Sequence variants of a minibinder against an HTH iclR-type domain-containing protein

The target was an HTH iclR-type domain-containing protein from Pseudomonadota.

Target sequence: MLAQRTRTFLCQIARQARPITYQALAKALDLSPPNTIHQLTTALECLIEEDANAGHPLIATLVVSKGRGGLPARGFFDCARRVGRFDGSLSDPDGAFFYAAEFKLADTFWRRA

Starting binder sequence: MRRMKMRIGKYDILVLEQLADDGKLYRLVALRNVETNLVNVSLFPEKAGVNLEQSIELAIKHMRAAEEKARRQ

Structure prediction before any mutation:
Amino acid sequence: MLAQRTRTFLCQIARQARPITYQALAKALDLSPPNTIHQLTTALECLIEEDANAGHPLIATLVVSKGRGGLPARGFFDCARRVGRFDGSLSDPDGAFFYAAEFKLADTFWRRA
Amino acid sequence: MRRMKMRIGKYDILVLEQLADDGKLYRLVALRNVETNLVNVSLFPEKAGVNLEQSIELAIKHMRAAEEKARRQ
């Protein structure tokens, strides 16, 4: 349920070619404290698994951490590796390279209605 | 979805091919210059009519243009 709401919202912002922070997304989805970020990351991991299973780009790339130079949180990369989409190390620049490519593909794919 | 990795000279290359729900193929070619860490991403929709080799050649050309633009700043 939260995952579906999250996907719907992210599909709308994909048209802007701009990522959203976890905090802003949690606010946009009207999530209540406590554990707001945990609720959101659980939903995003569900979306990663759904997209990987469907052979689609990972819509979760649209969500980035404020404090990581514009990259998703470490959990995104861990989940992407778990589903077979990311096979590099978590060290820069492998993560940044994977992110740049996946973001562009996801922004293009999900942007269409 | 097909994903391919290769190295040509100083460029790490990631090729992603995605079949959309409408049956159209999208190919994305991402390059990273391992010396500078500059990244450039080129997208090739099916209507572009370019094969894998051509898309890599064009992506390298696009990367070299991006490198030149970065140098002028």

All structures and binding outcomes described here were computational estimates, and none was measured.

The first candidate carried L28Y, on the binder's third strand, where the leucine lay against the target's helical residues A101, K104 and L105. The predicted call on L28Y was far worse, and the starting design remained the incumbent. The variant could not be placed reliably on the target, perhaps because a large aromatic ring did not fit where the leucine had.

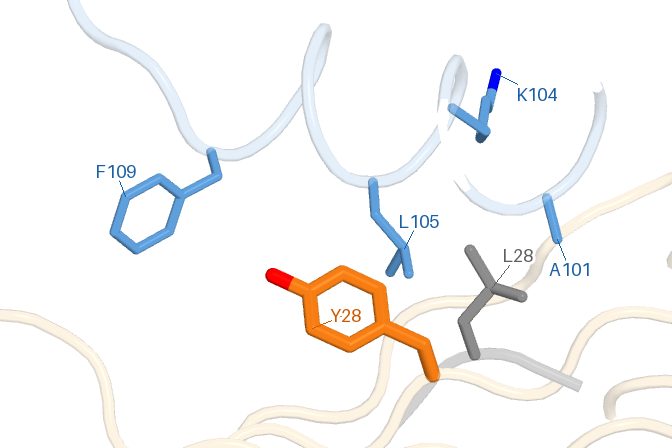
L28Y beside target A101, K104, L105 and F109, with the old side chain gray, the new one orange and target residues blue. In every panel, a dashed line is a polar contact in that particular model; only those that persist from model to model count as bonds in the text.

The next candidate combined D12N, L19P and L31I. Binder D12 and L31 only grazed target F97, and L19 had no consistent partner. Introducing these edits sharply lowered the predicted affinity, and no dependable binding mode emerged. The old contacts explained little, although a proline, which lacks a backbone amide hydrogen, may have disrupted the second strand.

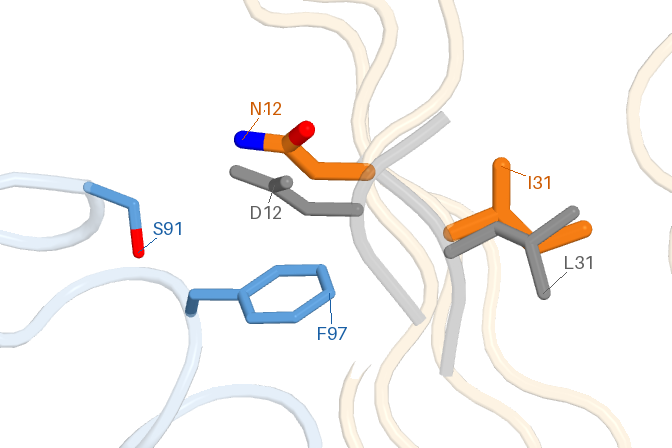
D12N and L31I near target S91 and F97.

The edit I13V shortened a second-strand residue that only brushed target F97. Once it was introduced, the modelled interaction strengthened, and this candidate became the incumbent. The valine was just as marginal to F97, so the contacts did not account for the gain.

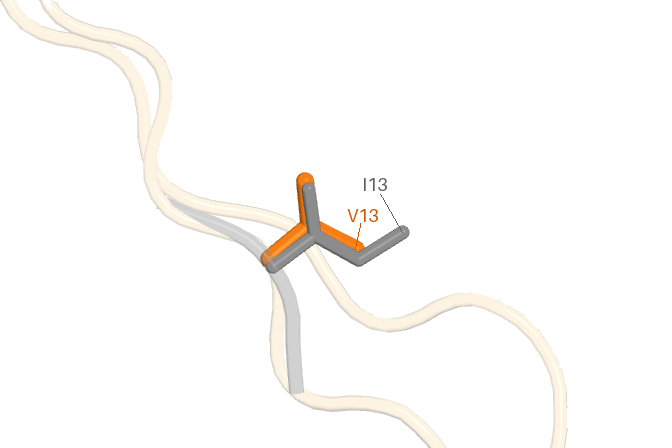
I13V, with no target residue near enough to be drawn.

L16W, L28Y and L43E together replaced three binder leucines. L16 had rested on target A101 and L105, L28 on those two and K104, and L43 on K104 and T108. The computed call was far worse, with no credible complex. L28Y had already been damaging alone, so any further cost of the bulky tryptophan or the charged glutamate could not be separated.

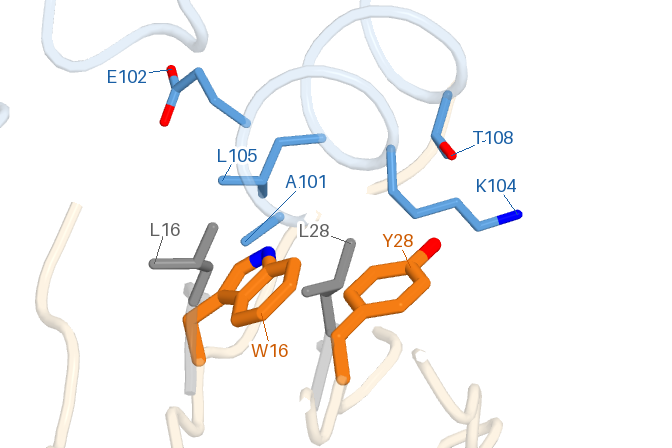
L16W and L28Y opposite target A101, E102, K104, L105 and T108.

D21P altered a binder loop whose aspartate made only glancing contact with target H56 and F109. Introducing D21P raised the predicted affinity, and the edit joined I13V in the incumbent. The proline settled against F109, whose aromatic ring probably suited a nonpolar neighbour better than a carboxylate. It may also have stiffened the loop.

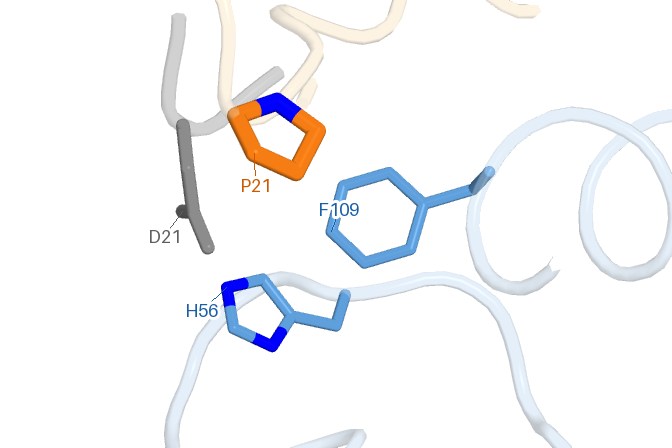
D21P with target H56 and F109.

On the fourth strand, V39I enlarged a valine that leaned on target F97. With this edit in place, the computed interaction strengthened, and V39I was carried forward. The isoleucine kept F97 and also reached target A96, suggesting that one extra carbon covered more nonpolar surface while preserving the branched shape that strands favor.

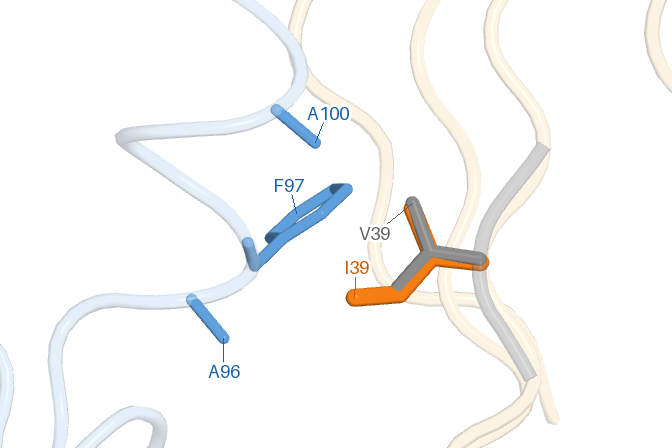
V39I against target A96, F97 and A100.

Y26L removed a third-strand tyrosine that lay against target T108 and R112 and hydrogen-bonded to the latter. The predicted call was no real difference, so the incumbent stood. The leucine met target L105 and T108, while binder P21 picked up R112. The new packing may have offset the lost hydrogen bond.

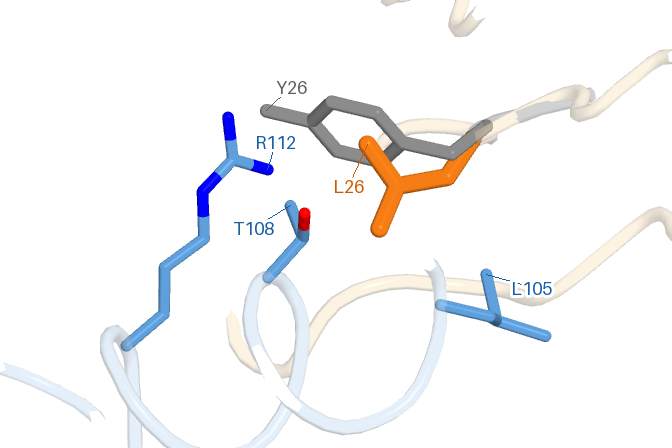
Y26L among target L105, T108 and R112.

R3P changed a first-strand arginine that formed a salt bridge with target E102 and ran alongside target R85 despite their like charges. Introducing the proline greatly lowered the expected affinity and left the binder without a trustworthy placement. Loss of the salt bridge and distortion of the strand were both plausible causes.

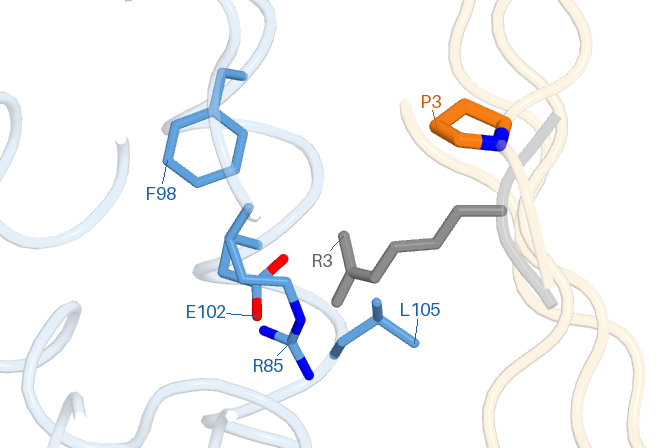
R3P near target R85, F98, E102 and L105.

At the binder's N-terminus, M1W replaced a methionine nestled against the target loop of G55, H56 and P57. Once the tryptophan was introduced, the modelled interaction weakened markedly. Its ring lay on target R85 and L105 instead. Binder R3 lost its salt bridge to target E102, while binder L16 and Q18 lost their packing against target A101 and L105, respectively. The bulky ring appeared to have displaced its neighbours.

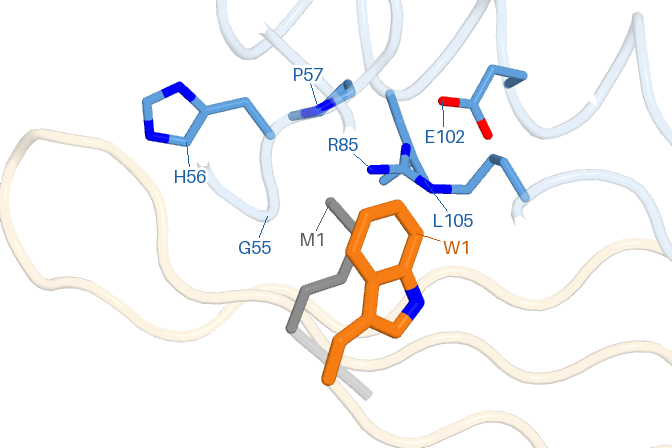
M1W with target G55, H56, P57, R85, E102 and L105.

Q18Y exchanged a second-strand glutamine that hydrogen-bonded to the backbone of target G55 and touched P57, L105 and F109. The computed call was essentially no difference, and the edit was not kept. The tyrosine retained those three packing partners, added target H56, and hydrogen-bonded to it in place of G55. Binder M1 shifted from G55 toward target R85 and L105, and binder Y26 lost target T108. These gains and losses seemed to cancel.

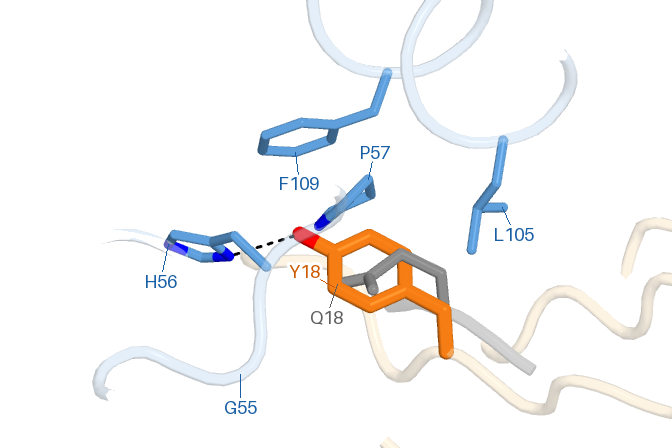
Q18Y beside target G55, H56, P57, L105 and F109.

Another candidate joined M1L, R3I and P21Y. In the incumbent, M1 touched the target's G55 to P57 loop, R3 engaged target R85 and E102, and P21 sat on target F109. Introducing the three edits lowered the predicted affinity severely, and no reliable arrangement was found. Isoleucine could not have preserved the E102 salt bridge, a likely contributor, though no edit was isolated.

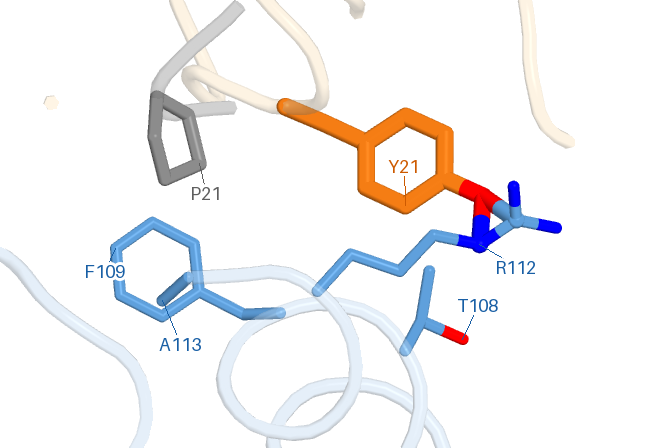
P21Y near target T108, F109, R112 and A113.

M1Q, P21Q and H62R changed the same methionine on the target loop and proline on target F109, along with a binder helix residue that had no lasting target contact. Once they were introduced, the modelled interaction persisted almost unaltered, and the incumbent was retained. Binder Q1 touched target G55 and hydrogen-bonded to R85. Binder Q21 lay on F109 and hydrogen-bonded to its backbone, while binder R62 remained unengaged. Flexible polar side chains apparently could serve at both ends of this part of the interface when they found partners.

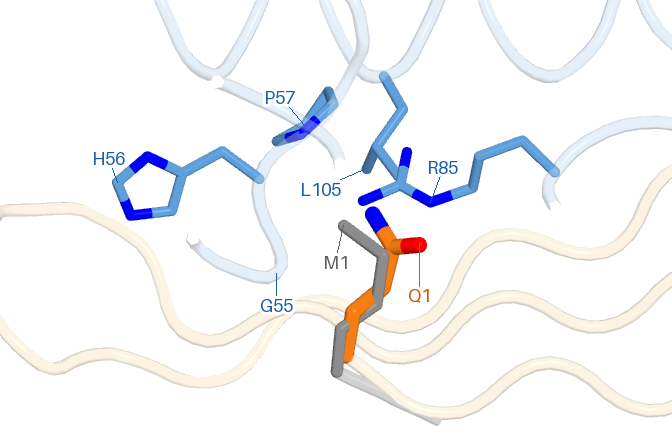
M1Q with target G55, H56, P57, R85 and L105.

L16E, Q18F and L28F altered three binder residues that converged on target L105. Among their other target contacts, L16 touched A101, L28 touched A101 and K104, and Q18 bonded to the G55 backbone. The predicted call was far worse. Binder E16 formed a salt bridge with target R85 but came close to the negative charge of target E102. Binder F18 lost G55 and P57, whereas F28 kept the leucine's partners, and packing shifted at binder Y26, I39 and V41. Charge repulsion, the missing hydrogen bond and aromatic crowding could each have contributed.

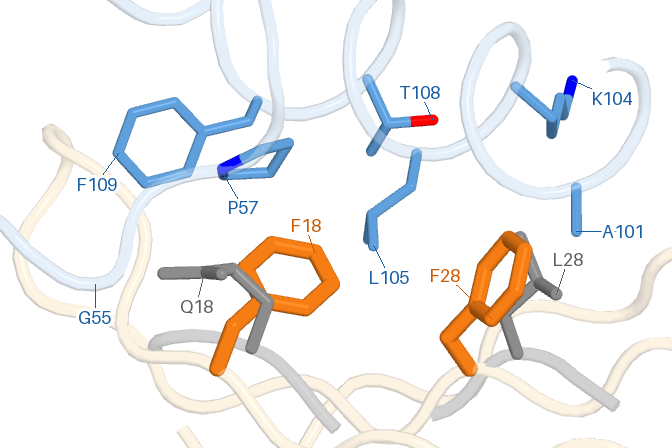
Q18F and L28F facing target G55, P57, A101, K104, L105, T108 and F109.

M1L, K5H and R32L came next. Binder M1 lay on the target's G55 to P57 loop, K5 formed a salt bridge with target D87, and R32 covered target F97 while bonding to the S91 backbone. Introducing these edits substantially lowered the computed affinity. L1 found no stable partner, H5 touched target L90 in place of D87, and L32 met S91 and F97 without the hydrogen bond. Binder L16 also lost target A101. The new packing presumably could not repay the loss of two polar links and the terminal contacts.

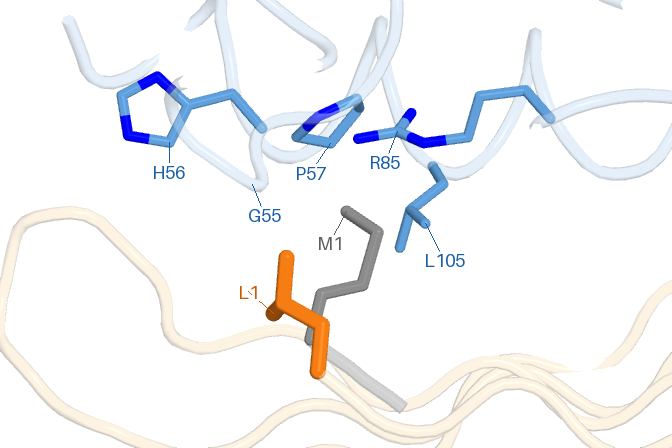
M1L near target G55, H56, P57, R85 and L105.

R3E reversed the charge of the binder arginine that lay beside target R85 and paired with target E102. Once it was introduced, the predicted interaction weakened greatly. The glutamate made no persistent contact, even with the positive R85. Binder M1 slipped from target G55 and H56 toward L105, and binder L16 lost target A101. As with R3P, this suggested that pairing with E102 mattered more than relieving repulsion from R85.

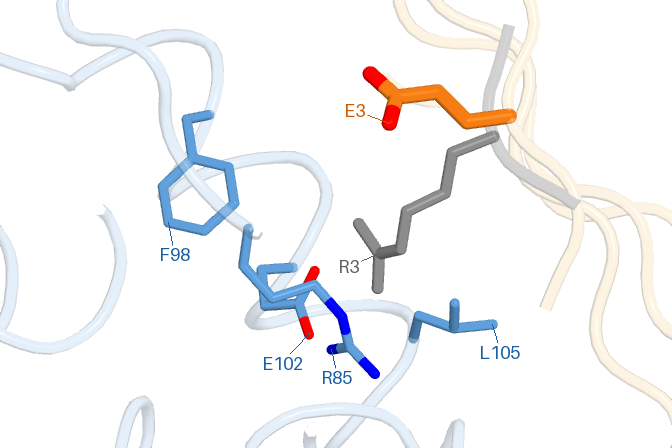
R3E with target R85, F98, E102 and L105.

V13W, P21F and A30L enlarged three binder residues. V13 skimmed target F97, A30 sat directly against it, and P21 rested on target F109. The computed call was far worse, and the binder's position became uncertain. Overfilling the space around these phenylalanines was a possible cause, but no single edit could be blamed.

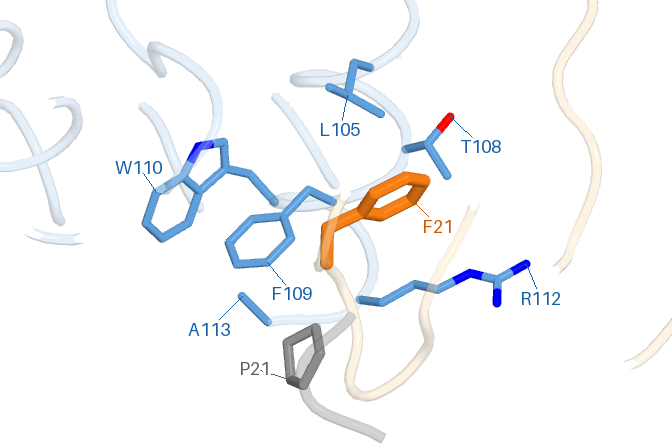
P21F, laid onto the incumbent's pose, with target L105, T108, F109, W110, R112 and A113.

L16I, K24E and Y26L were applied together. Binder L16 had touched target A101 and L105, K24 had no regular partner, and Y26 had contacted target T108 and bonded to R112. Introducing the set raised the predicted affinity, and all three edits entered the incumbent. Binder E24 formed a salt bridge with R112, I16 kept only L105, and L26 scarcely reached T108 and R112. Binder P21 and V41 gained target R112 and A101, respectively. Since Y26L alone had been neutral, the new charge pair was a plausible source of the gain, although K24E was never tested separately.

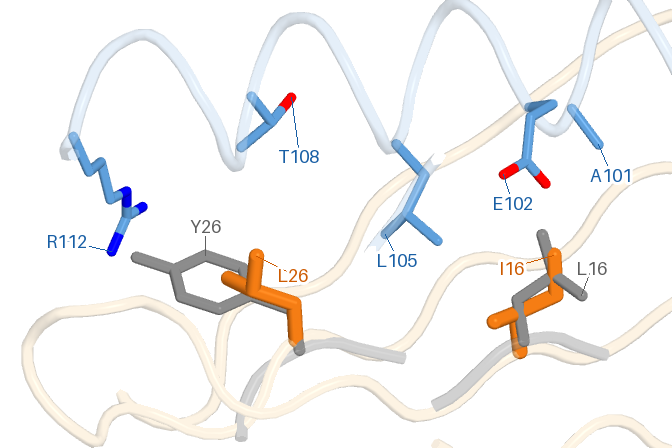
L16I and Y26L opposite target A101, E102, L105, T108 and R112.

This candidate was the best overall. It carried I13V, L16I, D21P, K24E, Y26L and V39I, had a confidently modelled interface, and was predicted to bind far better than the starting design.

Final binder sequence: MRRMKMRIGKYDVLVIEQLAPDGELLRLVALRNVETNLINVSLFPEKAGVNLEQSIELAIKHMRAAEEKARRQ

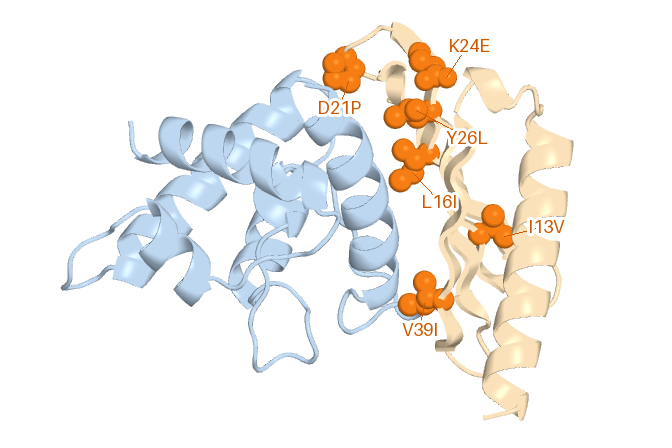
The final complex, with the target pale blue, the binder pale orange and side chains that differ from the start as orange spheres.

Overall, the predictions favored a binder sheet presenting small to medium nonpolar side chains to the target's helical surface. Binder L14, A30 and I39 gathered around target F97, with I39 extending to A96, while binder I16, L28, V41 and L43 covered the target from A100 to T108. Valine was preferred to isoleucine at binder position 13, for unclear reasons. Proline at 21 suited target F109, and glutamine or tyrosine at 18 supplied a hydrogen bond to the target's G55 to P57 loop.

Around this core, the predictions favored complementary polar groups: binder R3 with target E102, K5 with target D87, R32 with the target's S91 backbone, and D22 and E24 with target R112. They disfavored tryptophan at binder position 1 and every candidate that replaced R3, put an aromatic ring at 28 or placed a proline within a strand.